# Reshaping an antibody Fv against argininosuccinate lyase from Jonesia

## The two sequences and the site

Target, argininosuccinate lyase from Jonesia (possibly one domain of it): MASTRMTHTRHHAPRKVSVWGGRFRDADAFMTYLDITSREGKPMSSDFLTDVRLGDYNLDAAEAVHGDINAGLIRLSHARSFANAVRAQLPENGKINALYAIYDLDASDVRVVEQSRMQLLGVFDYEVG

Starting binder, an antibody Fv with heavy chain (H:) and light chain (L:): VH: QVQLVESGGGVVQPGRSLRLSCAASGFTFKDYWIHWVRQTPDRGLEWVAIIGVSNSVKFYADSVKGRFTISRDNYKNTLYLQMNSLRAEDTAVYFCARQKKDEDSGTGLDYWGQGTLVTVSS VL: DIQMTQSPSTLSASVGDRVTITCRASQSISDRLAWYQQKPGKAPKLLIYKASTLQTGVPSRFSGSGSGTEFTLTISGLQPDDFVTYYCLQGSFPRTFGQGTKVEIK

A model of the two together, with the target as the first chain:
Amino acid sequence: MASTRMTHTRHHAPRKVSVWGGRFRDADAFMTYLDITSREGKPMSSDFLTDVRLGDYNLDAAEAVHGDINAGLIRLSHARSFANAVRAQLPENGKINALYAIYDLDASDVRVVEQSRMQLLGVFDYEVG
Amino acid sequence: QVQLVESGGGVVQPGRSLRLSCAASGFTFKDYWIHWVRQTPDRGLEWVAIIGVSNSVKFYADSVKGRFTISRDNYKNTLYLQMNSLRAEDTAVYFCARQKKDEDSGTGLDYWGQGTLVTVSS
Amino acid sequence: DIQMTQSPSTLSASVGDRVTITCRASQSISDRLAWYQQKPGKAPKLLIYKASTLQTGVPSRFSGSGSGTEFTLTISGLQPDDFVTYYCLQGSFPRTFGQGTKVEIK
Repeated sequence: MASTRMTHTRHHAPRKVSVWGGRFRDADAFMTYLDITSREGKPMSSDFLTDVRLGDYNLDAAEAVHGDINAGLIRLSHARSFANAVRAQLPENGKINALYAIYDLDASDVRVVEQSRMQLLGVFDYEVG
Repeated sequence: QVQLVESGGGVVQPGRSLRLSCAASGFTFKDYWIHWVRQTPDRGLEWVAIIGVSNSVKFYADSVKGRFTISRDNYKNTLYLQMNSLRAEDTAVYFCARQKKDEDSGTGLDYWGQGTLVTVSS
Repeated sequence: DIQMTQSPSTLSASVGDRVTITCRASQSISDRLAWYQQKPGKAPKLLIYKASTLQTGVPSRFSGSGSGTEFTLTISGLQPDDFVTYYCLQGSFPRTFGQGTKVEIK
């Protein structure tokens, strides 16, 4: 397992995975949205955290998918236990092409700004393996 | 001084697996996007994969998707490439390369390792 | 995928010459293009990024220009160490390299 920093937020929830969906022109646009950058006079943050009022989270416990969502879902860590549940929440074909999954996190109470590029698809149980 | 050093290359049979490592030093590894790029004399340079600042953001070339996994350990300052179901066309020198932090162009791979050779043959 | 067509494939020149290498993209990539130099047996070395920005430590005889679909690398006053191979890289997704230009001594 690569180095993992445990989250300090009240949203920590072992064996829960929170999954957001969105649409981005290409993978670089999505990576830029997720990337942690400095802002003038502000702590390090991302456009994702500007949209999704989550606070700090464990970057090492998160995974991203861009492109073919169905193919990408199969390749997520632990996907065997939750991919079908995520697929059931997907909108019609072509509406989203990006997923962001954060493990050990329950984001059900997290507020998302009105114009957010990503929306929570759900919070799912997962099994290691 | 920025350094990237690849290791783990070797000769393997088709269908087997191999894990490459890229040891980073001289910079704050956790802050940078890192790439794997491979090269053959007849096909030139081919981009393979990119990883964001953690294991959360990963993308692959279609030629390796489903077979290769990029990963990083930010405490060990090490990048990995797990290569499964290897094929003859995966034979190449594999480089790790750092993307410039200040630029969103995606084109500035400012430091590269010297490469490690992977040969897939029967 | 965006294809990068690099020309010429081989270029013959003498020390002191001014040479130009071209990369064309199959669709617009704005300024998302870099130029790399590669000596035999070595890793590529970044020369130019964002189409025209010179990388720190690279001699000023190297310059880049272009945007959209057509880009050039110019070497003004070739030196002995410049007779090597050059590649462009486009930064849209997925990344693709040109096939390379070998600069040879005439």

Residues are numbered sequentially along each chain, not by an antibody scheme. Structures and outcomes alike are computed by a prediction model, not measured in an assay, so whether any of these designs really binds is unknown.

The enzyme splits argininosuccinate into arginine and fumarate. The starting Fv sits on a helical stretch of the target running from Ala27 to Leu34, with Met31 near its centre and two acids, Asp28 and Asp35, on either side of it. Strand residues Ala62, Ala64 and His66 lie alongside.

CDR-H2 supplies most of the modelled contacts. H:Ile50, H:Val57 and H:Phe59 all reach target Met31, while H:Ser56 pairs backbone to backbone with target Ala64. From CDR-H1, H:Trp33 covers Met31 and Thr32 and hydrogen-bonds to Asp35. On the light chain, L:Arg32 and L:Arg95 form salt bridges with Asp28, and L:Phe93 rests on Ala27.

Each trial mutates the incumbent, the best design so far. If the result ranks worse, all of its mutations are dropped; if it ranks better, all are kept.

## Trial 1: H:Ser56Pro, H:Phe59Arg and L:Arg95Tyr

H:Ser56 touches target Ala62 and makes the backbone pairing with Ala64. H:Phe59 lies against Ala27, Met31 and His66, and L:Arg95 holds its salt bridge to Asp28.

The triple mutant ranks far worse, and the incumbent stands. The model gives no reliable placement for any of the three new side chains. One likely contributor is the arginine at H:59, which puts a charge where an aromatic ring met mostly nonpolar neighbours, but the three effects cannot be separated.

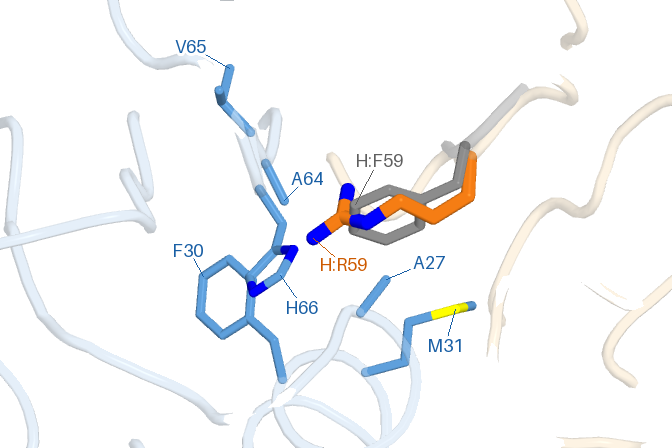
H:Phe59Arg laid onto the earlier design's pose, with the old side chain in gray, the new one in orange and target residues Ala27, Phe30, Met31, Ala64, Val65 and His66 in blue. Throughout, dashed lines are the polar contacts of just the one model drawn; the text follows the consensus of the predictions, so the two can differ.

## Trial 2: H:Trp33Tyr and H:Ser56Tyr

H:Trp33 contacts target Met31, Thr32 and Asp35, with a hydrogen bond to Asp35. H:Ser56 is the small residue beside Ala62 and Ala64.

Computed binding goes down by a large margin, and neither tyrosine can be placed with confidence. Tyrosine is much bulkier than serine, so crowding at H:56 is a plausible cause, though the change at H:33 may share the blame.

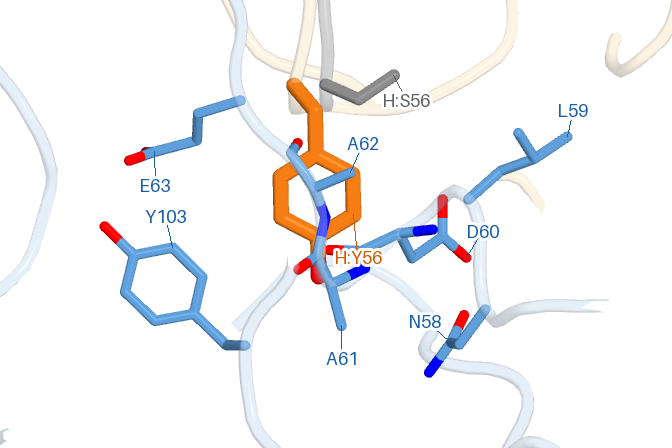
H:Ser56Tyr laid onto the earlier design's pose, with target residues Asn58, Leu59, Asp60, Ala61, Ala62, Glu63 and Tyr103.

## Trial 3: H:Trp33Tyr and H:Asn55Asp

H:Trp33 plays the same part as before. H:Asn55, in CDR-H2, only grazes the target, near Ala2, Leu59, Asp60 and Ala62.

This pair is predicted to be strongly damaging and is discarded. The new contacts are too uncertain to read. The aspartate at H:55 brings a negative charge near target Asp60, which may be unfavourable, but the trial does not isolate it from the tyrosine.

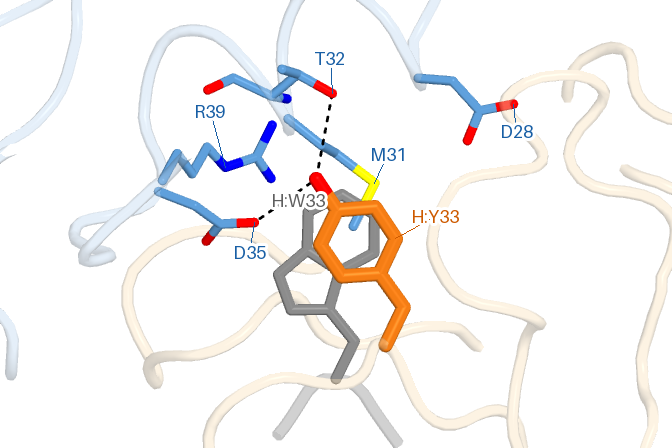
H:Trp33Tyr, with target residues Asp28, Met31, Thr32, Asp35 and Arg39.

## Trial 4: H:Gly52Phe, H:Asn55His and L:Arg32Asp

H:Gly52 makes slight contact with target Met31, and H:Asn55 is still peripheral. L:Arg32, in CDR-L1, forms a salt bridge with Asp28.

The design ranks worse, and all three mutations are dropped. None of the new side chains has a dependable pose. At L:32 the charge is reversed, so an acid now faces an acidic part of the target; repulsion there is a reasonable suspicion, not a demonstrated cause.

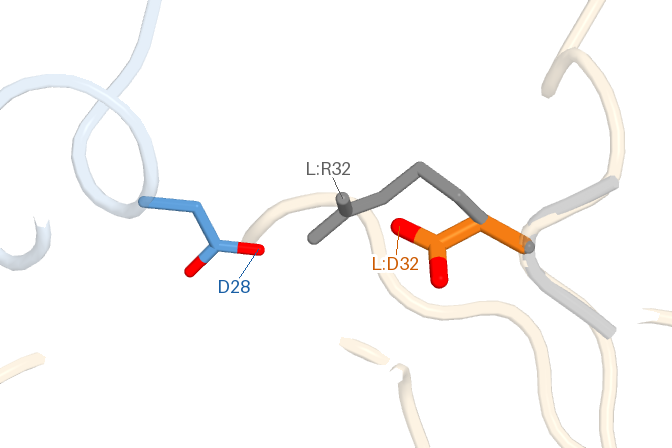
L:Arg32Asp laid onto the earlier design's pose, with target residue Asp28.

## Trial 5: H:Ser54Asn and L:Phe93Leu

H:Ser54, in CDR-H2, touches target Leu59. L:Phe93, in CDR-L3, lies on Ala27.

Together these mutations are expected to reduce affinity, and the incumbent is unchanged. Leucine is still hydrophobic and asparagine still polar, so neither swap is radical. With no trustworthy view of the new contacts, the result remains unexplained.

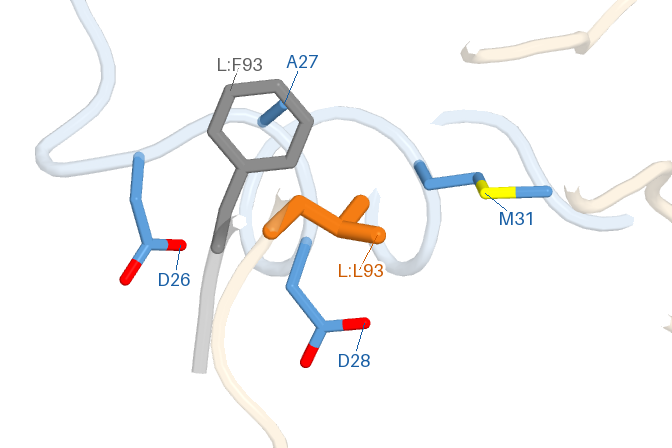
L:Phe93Leu, with target residues Asp26, Ala27, Asp28 and Met31.

## Trial 6: H:Gly52Pro, H:Lys101Arg and L:Phe93Val

H:Gly52 still makes only slight contact with target Met31. H:Lys101, in CDR-H3, has no lasting contact with the target, and L:Phe93 covers Ala27.

The triple mutant ranks better and becomes the incumbent, carrying all three mutations. H:Pro52 now rests on Met31 and Asp35, L:Val93 keeps the contact with Ala27, and H:Arg101 still has no steady partner. Elsewhere, H:Ser54 gains hydrogen bonds to Asp35 and contact with Ile36, while H:Trp33 loses its hydrogen bond to Asp35. The added nonpolar surface of proline may help, but no single mutation can claim the gain.

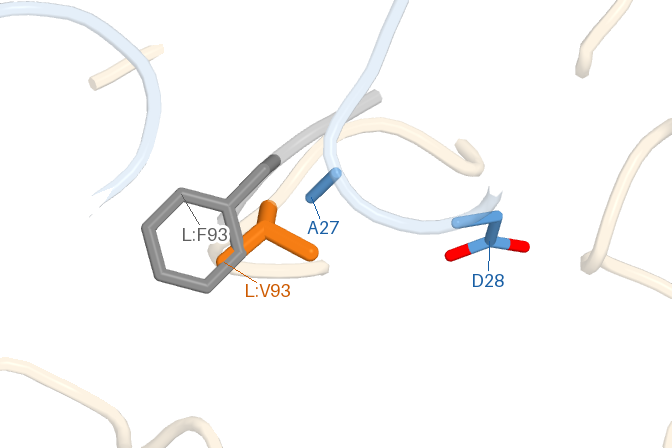
L:Phe93Val, with the old binder laid onto the new pose and target residues Ala27 and Asp28.

## Trial 7: H:Ser56Ile and H:Phe59Ile

In the incumbent, the side chain of H:Ser56 hydrogen-bonds to the backbone of target Leu34 and touches Ile36, while its backbone bonds to Tyr100. H:Phe59 spans Ala27, Met31, Ala64, Val65 and His66.

Computed binding goes down sharply, so both isoleucines are rejected. Their contacts are not resolved with confidence. Isoleucine's side chain cannot hydrogen-bond, so the link from H:56 to Leu34 would be lost, which probably matters alongside the missing ring at H:59.

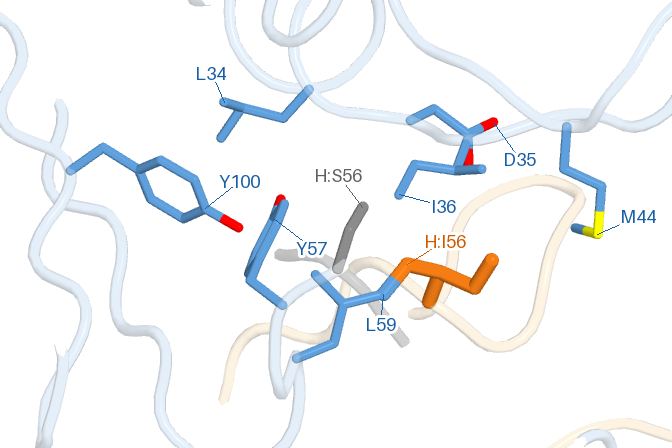
H:Ser56Ile, with target residues Leu34, Asp35, Ile36, Met44, Tyr57, Leu59 and Tyr100.

## Trial 8: H:Val57Tyr and L:Arg32Lys

H:Val57 fits against target Met31 and Leu34. L:Arg32 now forms a salt bridge with Asp26, though it also sits close to the like-charged Arg25.

The pair ranks far worse and is not carried forward. Neither replacement has a clear pose. Lysine preserves the positive charge, so the much larger side chain at H:57 is the more obvious suspect, but the trial does not test it alone.

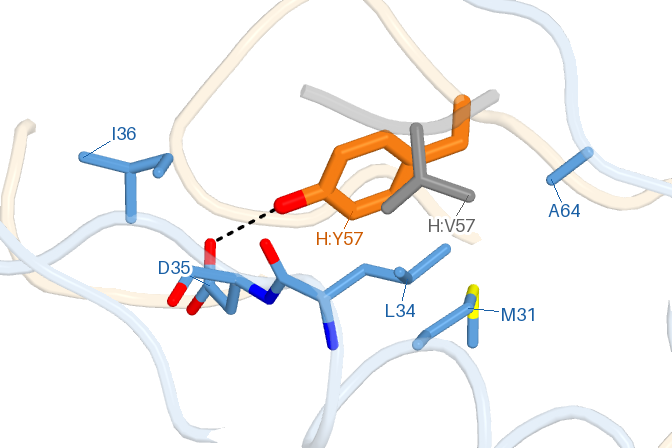
H:Val57Tyr, with target residues Met31, Leu34, Asp35, Ile36 and Ala64.

## Trial 9: H:Ser54Ile and H:Ser56Leu

H:Ser54 hydrogen-bonds to target Asp35 through both backbone and side chain, bonds to the backbone of Ile36, and touches Ile36 as well. H:Ser56 reaches Leu34, Ile36 and Tyr100.

These mutations are predicted to be severely damaging, and both serines stay. The new positions are uncertain. Each mutation removes a hydroxyl that takes part in hydrogen bonding, a likely shared weakness.

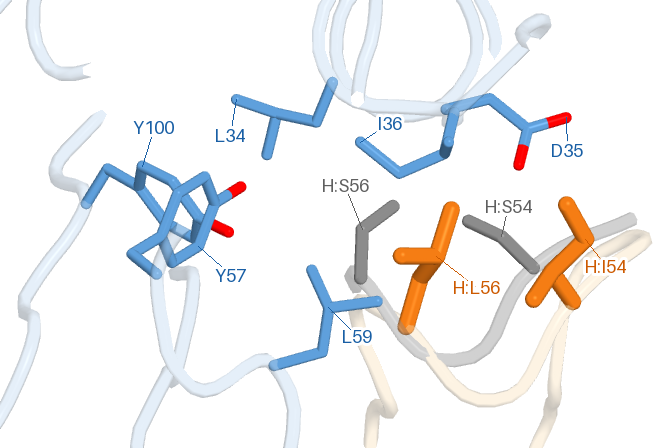
H:Ser56Leu and H:Ser54Ile, with target residues Leu34, Asp35, Ile36, Tyr57, Leu59 and Tyr100.

## Trial 10: H:Trp33Tyr, H:Ser54Val and H:Ser56Asp

H:Trp33 now contacts target Asp28 and Met31. The two serines hold the hydrogen bonds described in the previous trial.

The design ranks far worse, leaving the incumbent as it was. No new side chain is placed convincingly. Valine cannot replace the side-chain hydrogen bonds of H:Ser54, which may account for part of the loss; the shares due to H:33 and H:56 are unknown.

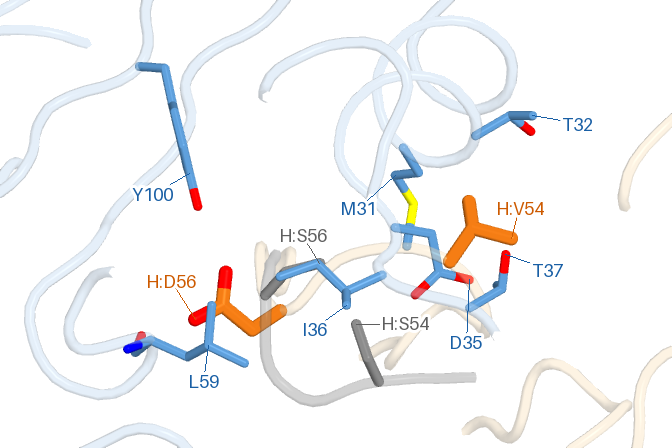
H:Ser56Asp and H:Ser54Val laid onto the earlier design's pose, with target residues Met31, Thr32, Asp35, Ile36, Thr37, Leu59 and Tyr100.

## Trial 11: H:Trp33Phe and H:Val53Gln

H:Trp33 contacts target Asp28 and Met31. H:Val53, in CDR-H2, makes a backbone hydrogen bond to Asp35 and touches Asp35 and Thr37.

This pair is expected to enhance affinity, and both mutations enter the incumbent. H:Phe33 and H:Gln53 retain the contacts of the residues they replace. H:Gln99 gains a hydrogen bond to Asp28, while L:Arg32 exchanges its salt bridge with Asp26 for simple packing. Phenylalanine keeps an aromatic ring over Met31, which may be why the smaller side chain is acceptable, but the source of the gain is not isolated.

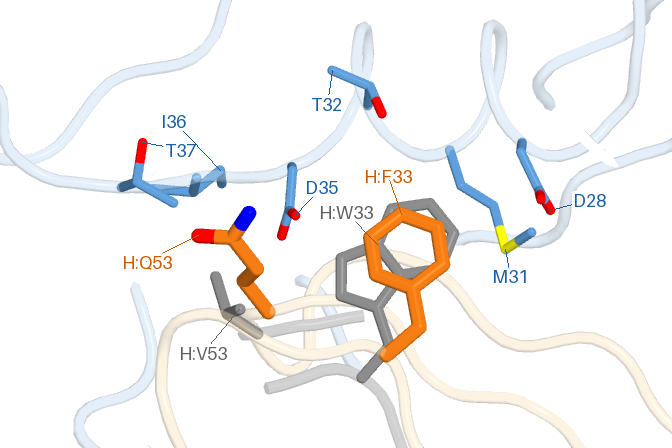
H:Trp33Phe and H:Val53Gln, with target residues Asp28, Met31, Thr32, Asp35, Ile36 and Thr37.

## Trial 12: H:Pro52Arg and H:Asp104His

H:Pro52 rests on target Met31 and Asp35. H:Asp104, in CDR-H3, has only glancing contact with Arg25 and Asp26.

Computed binding goes down by a wide margin, and both mutations are abandoned. The new contacts cannot be read reliably. An arginine near Asp35 might look attractive on charge alone, but it also replaces a compact nonpolar residue beside Met31, a possible cost.

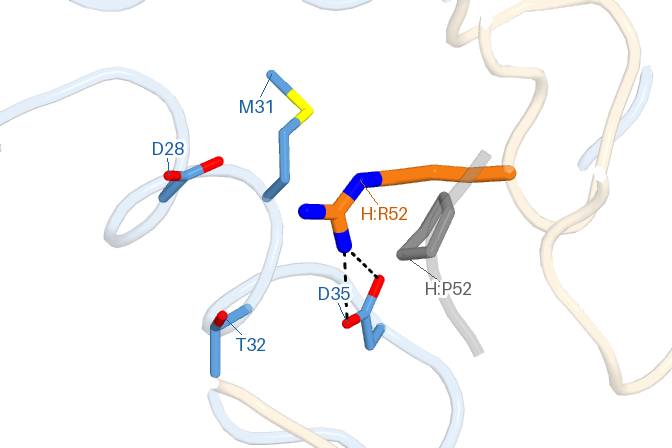
H:Pro52Arg, with target residues Asp28, Met31, Thr32 and Asp35.

## Trial 13: H:Phe59Leu and H:Ser105Asn

H:Phe59 covers target Met31, Ala64 and Val65. H:Ser105, in CDR-H3, hydrogen-bonds to Asp26 and lies against it.

The pair ranks worse and is dropped. Here the new contacts are visible: H:Leu59 keeps Met31 and Ala64 but loses Val65, and H:Asn105 has only a faint contact with Asp28. The backbone bond from H:Ser56 to Tyr100 also disappears. Leucine's smaller, non-aromatic side chain probably covers less of the patch, though the change at H:105 may contribute.

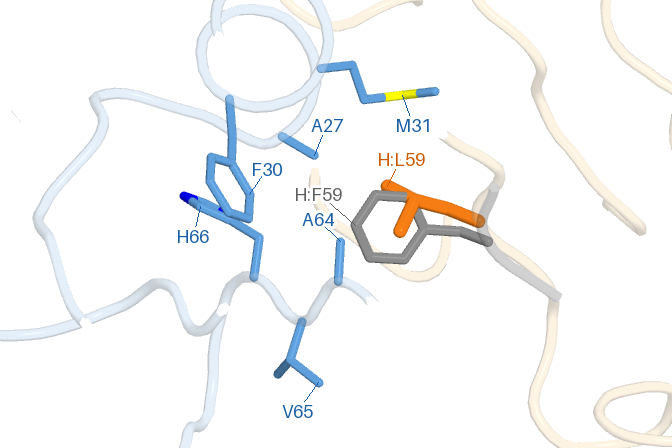
H:Phe59Leu, with target residues Ala27, Phe30, Met31, Ala64, Val65 and His66.

## Trial 14: H:Ser56Val, H:Phe59Tyr and H:Ser105Thr

H:Ser56 bonds to target Leu34 and Tyr100 and touches Ile36 and Leu59. H:Phe59 and H:Ser105 have the roles given in the previous trial.

The triple mutant ranks far worse, and the incumbent holds. All three replacements lack a confident placement. Valine at H:56 cannot make the side-chain hydrogen bond to Leu34, one probable factor among several.

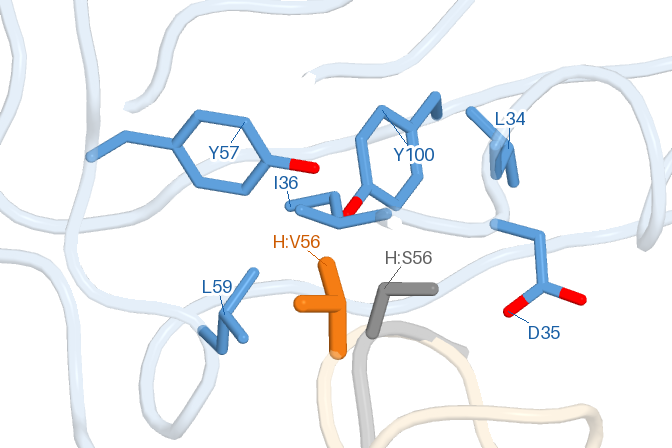
H:Ser56Val laid onto the earlier design's pose, with target residues Leu34, Asp35, Ile36, Tyr57, Leu59 and Tyr100.

## Trial 15: H:Asn55Tyr and H:Gly106Pro

H:Asn55 skims target Leu59, and H:Gly106, in CDR-H3, skims Asp28.

The pair is predicted to be highly damaging and goes no further, even though both residues gain contacts. H:Tyr55 bonds to and lies against Arg5, and H:Pro106 settles on Asp28. In exchange, H:Gln53 loses Thr37 and H:Ser56 loses its backbone bond to Tyr100. The new contacts may come at the expense of the CDR-H2 core, but the losses listed do not fully explain so large a drop.

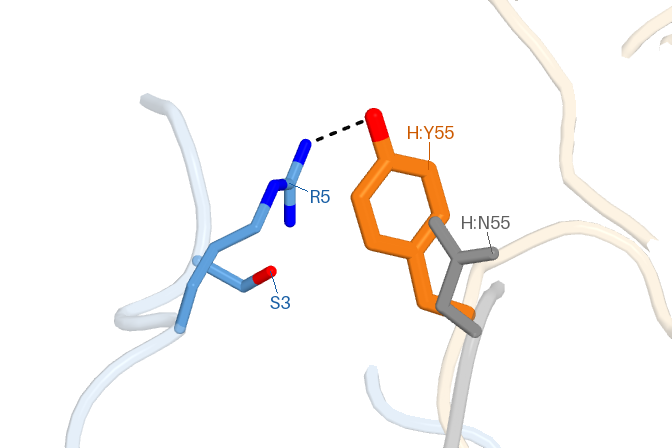
H:Asn55Tyr, with target residues Ser3 and Arg5.

## Trial 16: H:Thr107Ser and L:Arg95Leu

H:Thr107, in CDR-H3, has no lasting contact with the target. L:Arg95 forms a salt bridge with Asp28.

The design ranks better, so both mutations join the incumbent. Neither H:Ser107 nor L:Leu95 has a steady contact, and the salt bridge is gone. Meanwhile, H:Gln53 gains a side-chain hydrogen bond to Asp35 and H:Phe59 regains His66, whereas H:Ser56 loses Leu59 and L:Arg32 again sits near Arg25. Why the exchange pays off is not clear from these contacts.

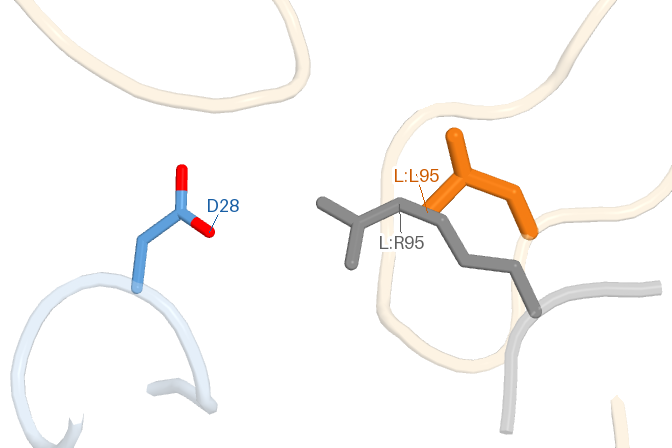
L:Arg95Leu, with target residue Asp28.

## Trial 17: H:Phe33Ile, H:Ser54His and L:Val93Phe

H:Phe33 lies on target Met31, H:Ser54 bonds to Asp35 and Ile36, and L:Val93 touches Ala27.

The triple mutant ranks far worse, and its mutations are discarded. None of the new side chains is placed reliably. Isoleucine removes the aromatic ring above Met31, a possible weakness, but the other two changes may matter as much.

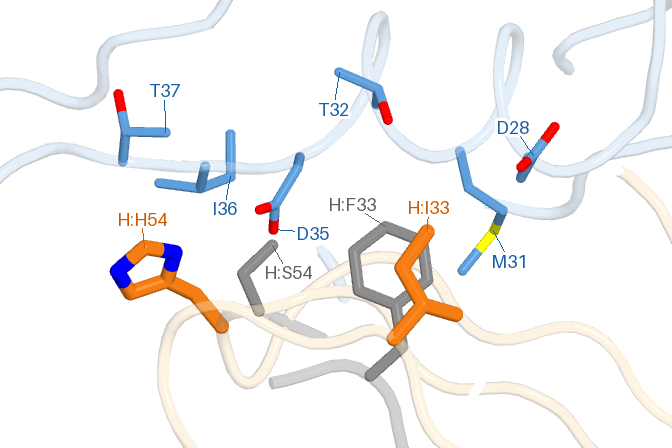
H:Ser54His and H:Phe33Ile, with target residues Asp28, Met31, Thr32, Asp35, Ile36 and Thr37.

## The final design

The overall best is the design from trial 16, which ranks far better than the start. It carries H:Trp33Phe, H:Gly52Pro, H:Val53Gln, H:Lys101Arg, H:Thr107Ser, L:Phe93Val and L:Arg95Leu.

Final binder, heavy and light chains: VH: QVQLVESGGGVVQPGRSLRLSCAASGFTFKDYFIHWVRQTPDRGLEWVAIIPQSNSVKFYADSVKGRFTISRDNYKNTLYLQMNSLRAEDTAVYFCARQKRDEDSGSGLDYWGQGTLVTVSS VL: DIQMTQSPSTLSASVGDRVTITCRASQSISDRLAWYQQKPGKAPKLLIYKASTLQTGVPSRFSGSGSGTEFTLTISGLQPDDFVTYYCLQGSVPLTFGQGTKVEIK

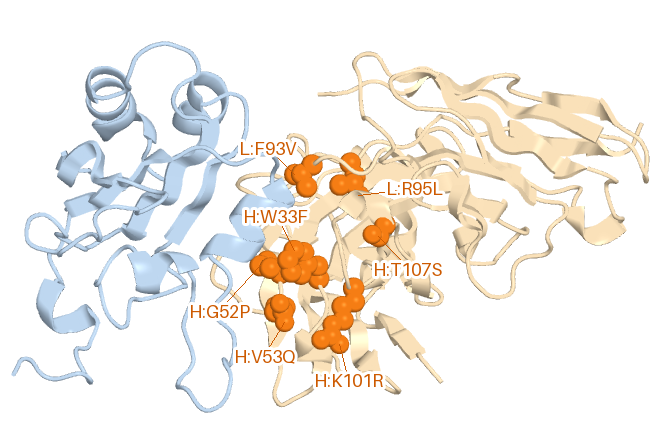
The whole final complex, with the target in pale blue, the binder in pale orange and the side chains that differ from the start as orange spheres.

## What this target wants from a binder

The predictions favor a compact CDR-H2 that combines nonpolar contact around target Met31 with hydrogen bonds along Leu34 to Ile36. Almost every trial combines mutations, so these lessons describe positions more safely than single substitutions.

At H:59, phenylalanine outlasts arginine, isoleucine, leucine and tyrosine, which favors a plain aromatic ring across Met31, Ala64 and Val65. At H:33, an aromatic ring also seems to suit Met31: phenylalanine appears in an improved design, while tyrosine and isoleucine appear only in losing ones. H:Ile50 and H:Val57 complete the nonpolar surface; the one attempt to enlarge H:57 fails, in company with a light-chain change.

H:54 and H:56 favor serine, small and able to hydrogen-bond. Every larger replacement tried at either position belongs to a losing combination, whether nonpolar or polar. Beside them, proline at H:52 and glutamine at H:53 both arrive in improved designs, with H:Gln53 finally reaching Asp35 through its side chain as well as its backbone.

On the light chain, L:93 does well with a modest nonpolar residue on Ala27, and valine is the version in the best design. Arginine at L:32 remains the safest choice near Asp26, although Arg25 is close by. The salt bridge from L:95 to Asp28 appears dispensable, since a better-ranked design lacks it.

What the predictions advise against is bulk or lost hydrogen bonding at the two serines, charge in the nonpolar patch, and reaching for outlying contacts from H:55 at the possible expense of the CDR-H2 core.